# Fitting a minibinder to an actinomycete carrier domain

Burying a greasy side chain is usually favorable, but burying a polar group strips away its water, a cost that a new hydrogen bond has to repay. Our site, on a carrier domain-containing protein from Actinomycetes, mixes both kinds of chemistry across its helices and loops. The problem is to find side chains for a 70-residue minibinder that cover the oily parts without stranding the polar ones.

Target sequence: MAQDATARTDEITEKVTSFIRERFLDGDPQGELDETTPLLEWGVLNSLNTVVLLNYVRTDLGVTVPPRKINARDLKNIRNISEMIRKIAAESAA

Starting binder: MPFDDEDQRREFRRLRRTARQILEIIEEIIAAYEANEGNLSPEDRRFLRELKEDKEELKSVIAFLDDALA

Predicted starting complex, target first:
């Protein structure tokens, strides 16, 4: 049997990346976005964009990020964001 | 759906609900940052200031949507 839970976790990463690319970077025409791009330092995630992203994750991916976990370490780049979401999603699936 | 007036009204209701959810999140983050104000970096202080400005603008957007959907 295929591991559908793993495939959906990868899909979460893909959806977060696509959302950031299209919503905040106008499609990323310079090709600068990758998993390690420091989103806060480059200004890609400002205060409003951070909240908009977290609301998208809640409404479209079903993962609620507690306000107390909103900090620069977890929001630094797509890799850290995806790991945070994956951890919370695994707790919900349990 | 881009061609349907009923879809436009449904989109406005969705936007209003989303804006209210975002406003609630903004207010919770502001409260958390203010509770820890002595430990905020200069970047955190700028982030907090921007959130307060976003809060006021979002209130105006919600008021517009309330009027448009009345």
């Amino acid at each position: 049997m295929a591991q559908d839970a793993t495939a959906r976790t990868d899909e979460i990463t893909e959806k977060v990346t696509s959302f950031i690319r299209e919503r905040f970077l106008d499609g990323d025409p310079q090709g600068e976005l990758d998993e390690t791009t420091p989103l806060l330092e480059w200004g890609v995630l400002n205060s409003l964009n951070t909240v908009v992203l977290l609301n998208y994750v809640r409404t479209d991916l079903g993962v609620t990020v507690p306000p107390r976990k909103i900090n620069a370490r977890d929001l630094k780049n797509i890799r850290n964001i995806s790991e945070m979401i994956r951890k919370i999603a695994a707790e919900s699936a349990a | 759906m881009p061609f349907d007036d009923e879809d436009q009204r449904r989109e406005f209701r969705r936007l209003r609900r989303t804006a209210r959810q975002i406003l609630e999140i903004i207010e919770e983050i502001i409260a958390a940052y203010e509770a820890n104000e002595g430990n905020l970096s200069p970047e955190d202080r700028r982030f907090l200031r921007e959130l307060k400005e976003d809060k006021e603008e979002l209130k105006s957007v919600i008021a517009f949507l309330d009027d448009a959907l009345a």

None of these binders has been made or tested, and every structure and effect on binding is a prediction. Each design is built on the best one so far, the current lead, and compared with it. The first lead is the starting binder, which has no reliable modelled position on the target.

## Along the binder's two helices

What does reversing a charge on helix 1 do? E28R replaces the binder's Glu28, which has no dependable contacts, with arginine.

Result: The design ranks worse. Its placement stays uncertain, so no particular interaction can be blamed.

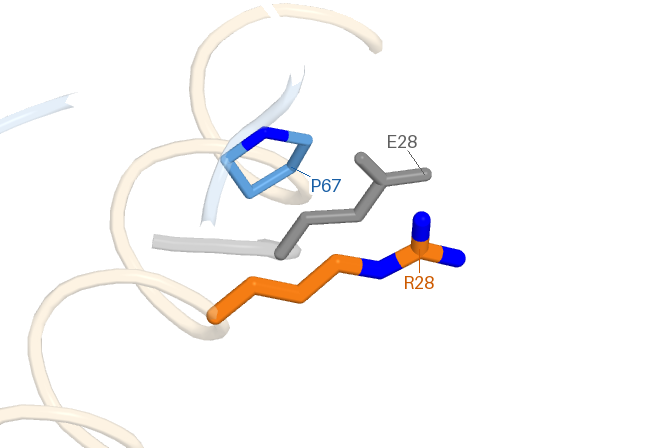
E28R near target Pro67, with the old side chain in gray, the new one in orange and the target in blue. Dashes in these pictures mark polar contacts in a single prediction; only those that persist from model to model count as bonds in the text.

What if helix 2 becomes greasier? E50V, L51F and D54Y remove acidic groups and add aromatic rings at binder positions with no established partners.

Result: Predicted affinity decreases. The binder still finds no convincing position, and the effects of these edits cannot be separated.

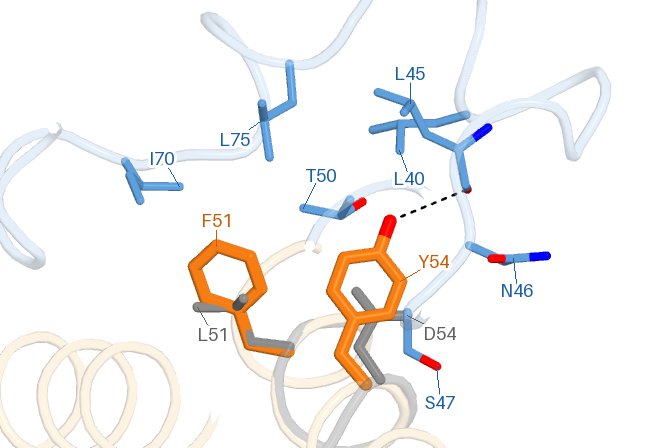
D54Y and L51F near target Leu40, Ser47, Thr50 and Ile70, with the old binder superimposed on the new pose.

How does a smaller, more polar residue fare there? L51T puts threonine in place of the binder's Leu51, whose contacts are unknown.

Result: This is a predicted loss, again without a trustworthy structure. Threonine favors helices less than leucine does, which may contribute.

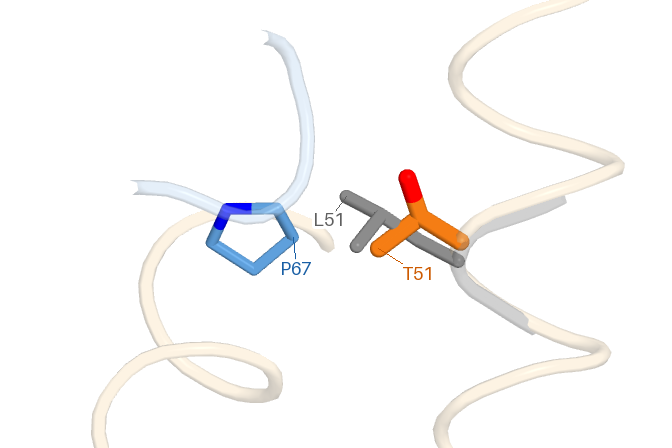
L51T and target Pro67, with the old binder overlaid on the new pose.

What about a charge reversal on helix 2? E50K turns the binder's Glu50, also without a known partner, into lysine.

Result: The edit is predicted to diminish binding. The docking remains too uncertain to say why.

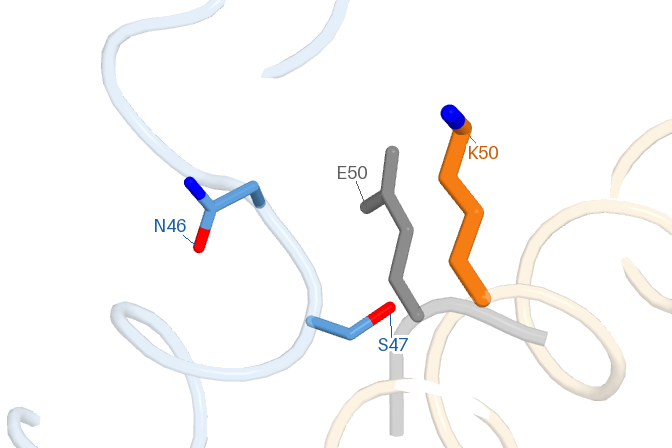
E50K beside target Asn46 and Ser47.

How does an aromatic ring sit in the middle of helix 1? I26Y enlarges the binder's Ile26, for which no contacts can yet be assigned.

Result: It ranks worse, and the binder remains unplaced. The ring may be too bulky, but that is a guess.

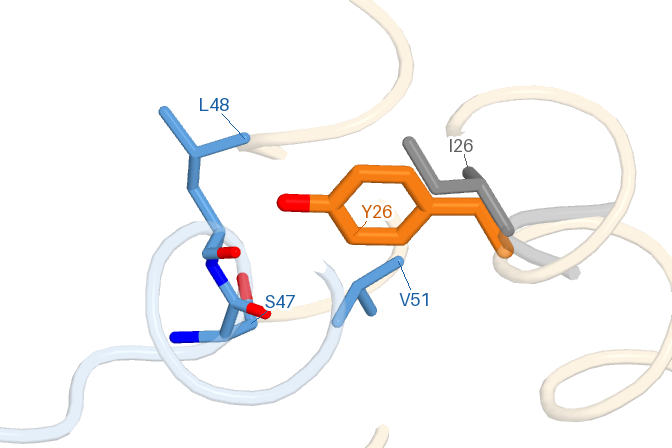
I26Y with target Ser47, Leu48 and Val51.

Does the charge at binder position 54 matter? D54Q trades Asp54, with no defined contacts so far, for a longer, neutral amide.

Result: Predicted affinity falls. Aspartate seems preferable, though without a settled complex the reason is hidden.

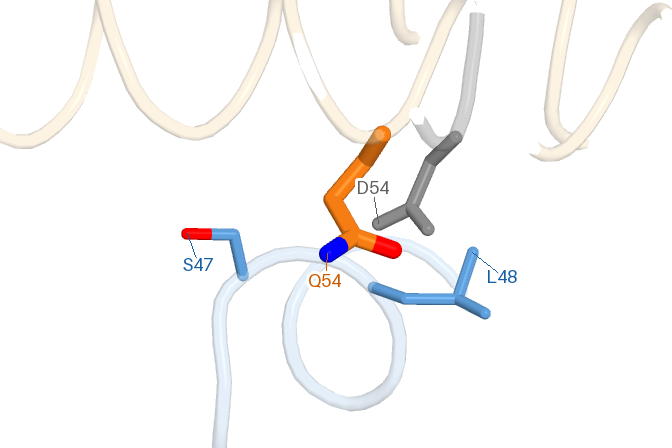
D54Q next to target Ser47 and Leu48.

What happens with a large side chain near the end of helix 1? A32Y replaces the binder's little Ala32, which has no assignable partner, with tyrosine.

Result: The design ranks better and becomes the current lead. The binder now has a credible position, with Tyr32 resting against target Pro67 and Arg68. Aromatic faces pair well with proline rings and arginine side chains, so tyrosine probably supplies an anchor that alanine was too short to offer.

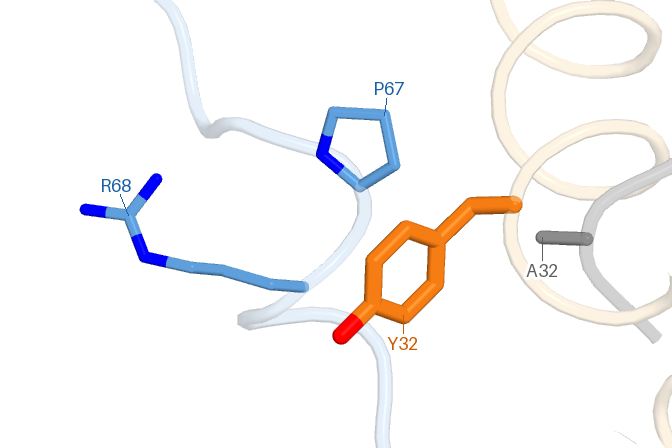
A32Y against target Pro67 and Arg68.

## The faces turned toward the target

Can a small polar residue stand in for the binder's Ile22? I22S replaces a side chain that lies against target Val51 and Asn55.

Result: A predicted loss follows, and the binder's placement becomes uncertain again. Serine is probably too short to cover Val51 or reach Asn55 usefully.

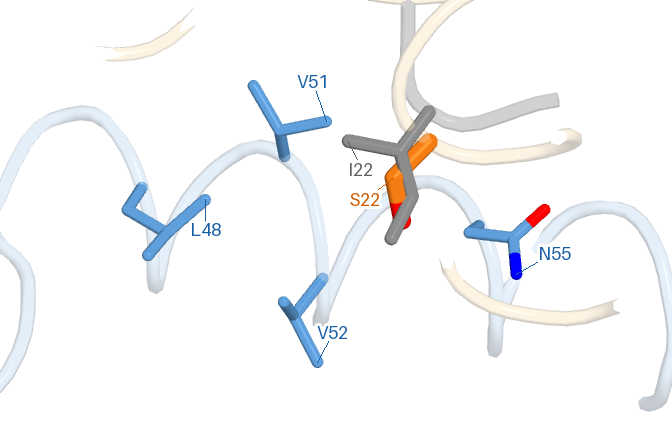
I22S among target Leu48, Val51, Val52 and Asn55.

What does a larger ring do at binder position 47? F47W replaces Phe47, which nestles against target Ser47, Thr50 and Ile70.

Result: The ranking is essentially unchanged, so phenylalanine stays. Tryptophan keeps Thr50 and Ile70 but loses the target's Ser47. The extra bulk appears tolerated without earning anything.

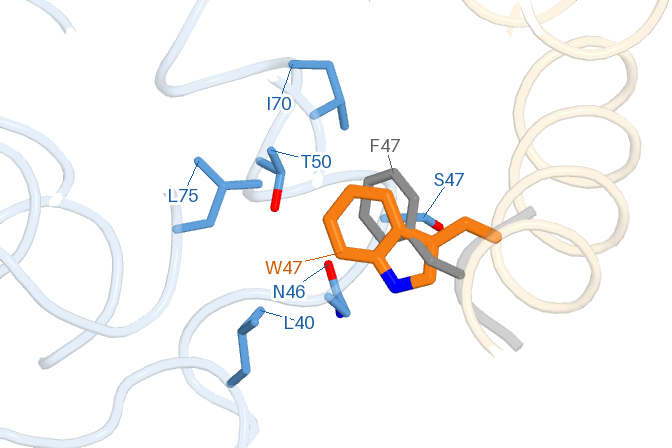
F47W with nearby target residues including Ser47, Thr50 and Ile70.

How does a hydrophobic residue fare early in helix 2? D44M replaces the binder's Asp44, which has no lasting contact with the target.

Result: The modelled interface improves, and Met44 joins the current lead. It only grazes target Ile70, while the binder's Tyr33 gains a hydrogen bond to the backbone of target Pro67. Removing a charge beside a greasy residue may let this end of the binder settle closer.

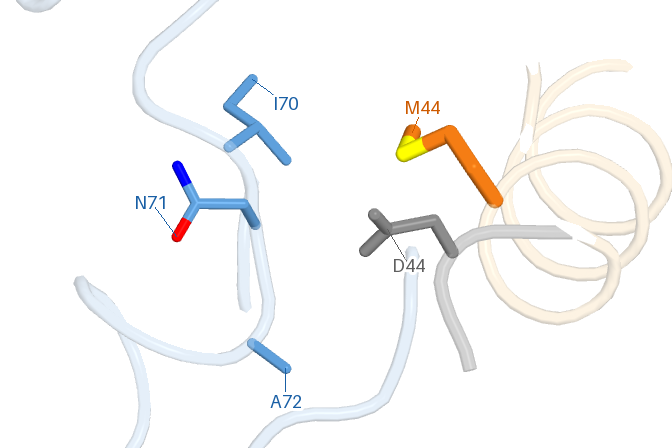
D44M near target Ile70, Asn71 and Ala72.

And a smaller side chain at binder position 47? F47V swaps the ring that meets target Ser47, Thr50 and Ile70 for valine.

Result: Predicted affinity decreases sharply, and the binder no longer docks convincingly. Valine is hydrophobic too, so the likely trouble is its short, branched shape, which cannot reach as far and suits a helix less well.

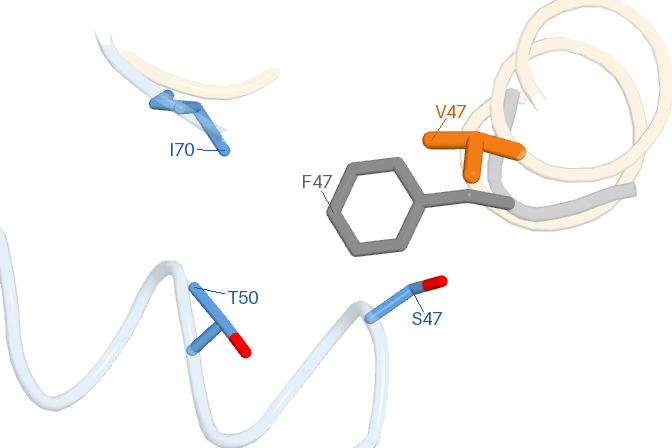
F47V facing target Ser47, Thr50 and Ile70.

## Polar contacts and their neighbors

How do two conservative edits on helix 1 play out? Q21N shortens the binder's Gln21, which hydrogen-bonds to target Asn55, and E28Q neutralizes Glu28, which brushes target Pro67.

Result: The pair ranks worse. Asn21 only skims target Asn55 and Arg58, without the hydrogen bond, while Gln28 still brushes Pro67. The shorter reach at 21 is a plausible cause, though neither edit is tried alone.

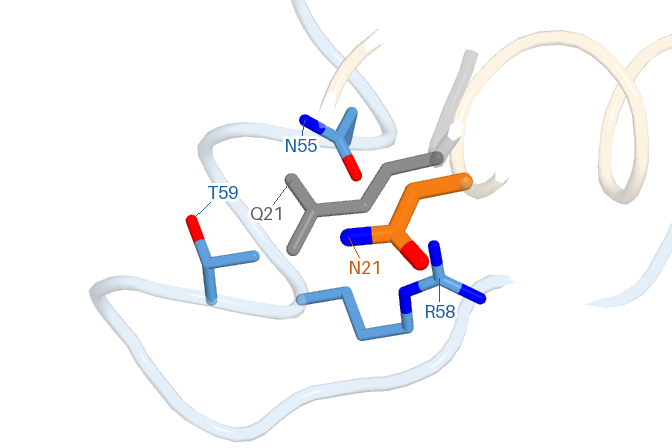
Q21N with target Asn55, Arg58 and Thr59.

What if hydrophobic bulk is redistributed? I26V trims the binder's Ile26, which sits on target Val51. M44D and E50M replace residues that lightly touch target Ile70 and Ser47, respectively.

Result: The modelled interface deteriorates. Val26 and Met50 keep the old contacts, but Asp44 loses touch with the target and the binder's Tyr33 gives up its bond to Pro67. This mirrors the earlier gain from D44M, so the returning aspartate is a suspect, although the other edits may share the blame.

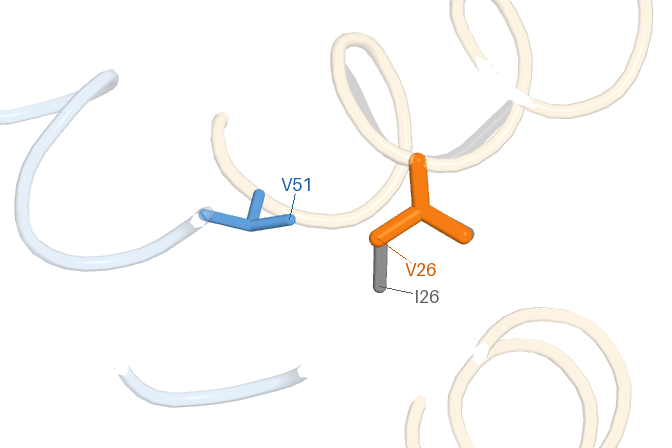
I26V opposite target Val51.

Does one methyl group at the edge matter? T18S removes it from the binder's Thr18, which just reaches target Asn55.

Result: The edit is predicted to diminish binding. Ser18 makes no steady contact, suggesting that even this glancing touch contributes.

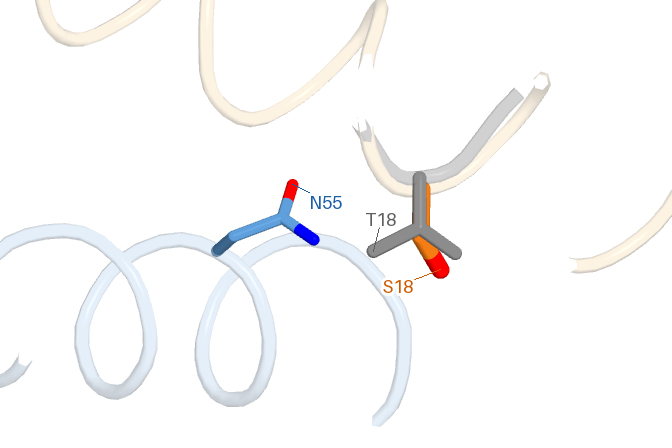
T18S near target Asn55.

What follows from removing an acid on each helix? E28L replaces the binder's Glu28, at the fringe of target Pro67. D54G removes a side chain that hydrogen-bonds to target Ser47 and the backbone of Leu48.

Result: Predicted affinity decreases. Leu28 remains peripheral and Gly54 has no steady partner. Target Ser47 now bonds to the binder's Glu50 and Phe47 backbone, apparently without making up the loss. Aspartate is well suited to accepting bonds from a hydroxyl and a backbone NH, which would also fit the earlier D54Q result, but E28L may contribute here.

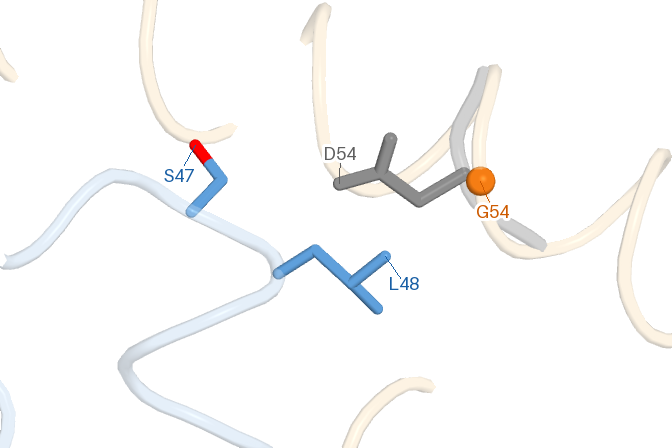
D54G beside target Ser47 and Leu48.

How does an amide fare at binder position 22? I22N replaces the isoleucine that now lies against target Val51, Val52 and Asn55.

Result: This is a predicted gain, and Asn22 enters the current lead. It keeps Val51 and hydrogen-bonds to Asn55, while the binder's Ile25 picks up target Leu54. Unlike serine, asparagine seems large enough to preserve packing while offering a polar partner.

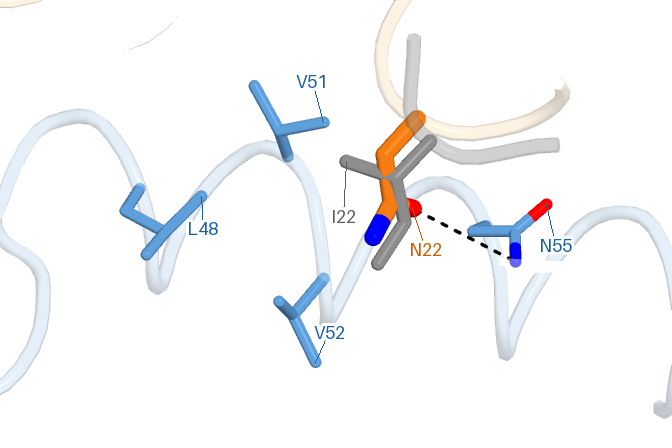
I22N with target Leu48, Val51, Val52 and Asn55.

## Around the target's Ile70 loop

What does reshaping the end of helix 1 do? I29L alters the binder's Ile29, which contacts target Ile70. Y33F removes the hydroxyl from Tyr33, which hydrogen-bonds to the backbones of target Pro67 and Ile70.

Result: Together they are predicted to boost binding, and both are kept. Leu29 spans Pro67 and Ile70, and Phe33 rests on Ile70. Better nonpolar fit may outweigh the lost hydrogen bonds, though neither edit can claim the credit alone.

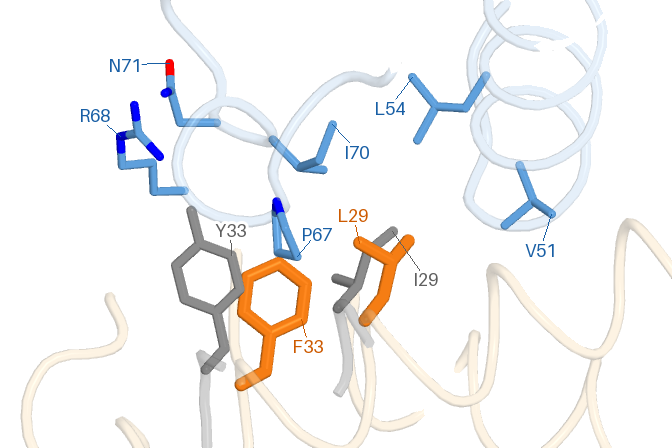
I29L and Y33F with target residues including Pro67, Arg68 and Ile70.

How much do the lightly engaged residues matter? R20K changes the binder's Arg20, which has no steady target contact. M44G removes a side chain grazing target Ile70 and Asn71, and E50G one grazing target Ser47.

Result: The design ranks about level with the current lead and is set aside. Lys20 and Gly44 have no stable partners, while Gly50 still skims Ser47. These side chains may matter little, or their effects may cancel.

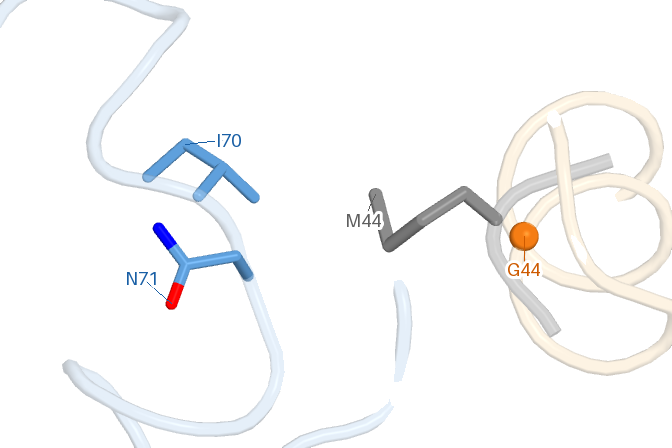
M44G near target Ile70 and Asn71.

What if R20K and E50G come with F47M instead? The binder's Arg20 again starts out of contact and Glu50 at the edge of target Ser47, while Phe47 leans on target Ser47, Thr50 and Ile70.

Result: Predicted affinity increases, and all three edits are carried forward. Met47 keeps target Ser47 and Thr50 but lets go of Ile70, and Lys20 and Gly50 behave as in the previous design. The binder's Glu43 gains target Ala72, while Ile25 loses target Arg58. Methionine may offer the reach that valine lacked, with more flexibility than a ring. It is not isolated, however, since the previous design also removed Met44.

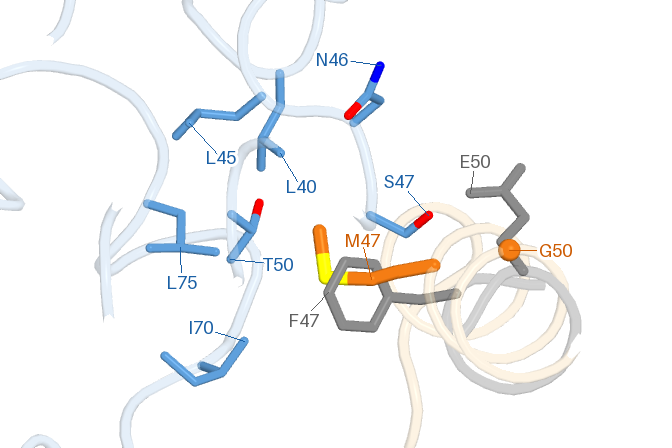
F47M and E50G with target residues including Leu40, Ser47, Thr50 and Ile70.

## What this target asks of a binder

That last design is the best overall. It ranks far better than the start and has a confidently predicted interface, carrying R20K, I22N, I29L, A32Y, Y33F, D44M, F47M and E50G.

Final binder: MPFDDEDQRREFRRLRRTAKQNLEIIEELIAYFEANEGNLSPEMRRMLRGLKEDKEELKSVIAFLDDALA

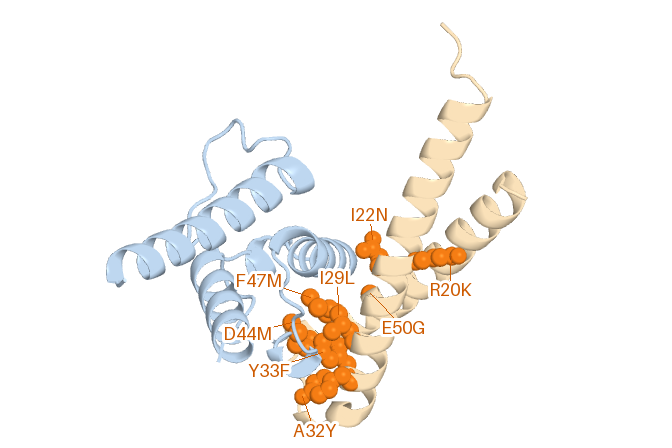
The final complex, with the target in pale blue, the binder in pale orange and side chains that differ from the start as orange spheres.

On binder helix 1, the predictions favor an aromatic residue at 32 against target Pro67 and Arg68, with Leu29 and Phe33 covering Ile70. The binder's Ile25 and Ile26 pack around target Val51, and Gln21 has the length to hydrogen-bond to target Asn55. Asparagine suits position 22, although in the final model it keeps only its packing on Val51.

On helix 2, they favor a long or large hydrophobic side chain at 47, over target Ser47 and Thr50, and methionine over aspartate at 44, beside target Ile70 and Asn71. The binder's Leu51 also meets target Ser47, and Asp54 supplies hydrogen bonds to that serine and the Leu48 backbone.

The same predictions argue against replacing Asp54 and against shrinking side chains that need their reach, as with serine at 18 or 22 and, above all, valine at 47.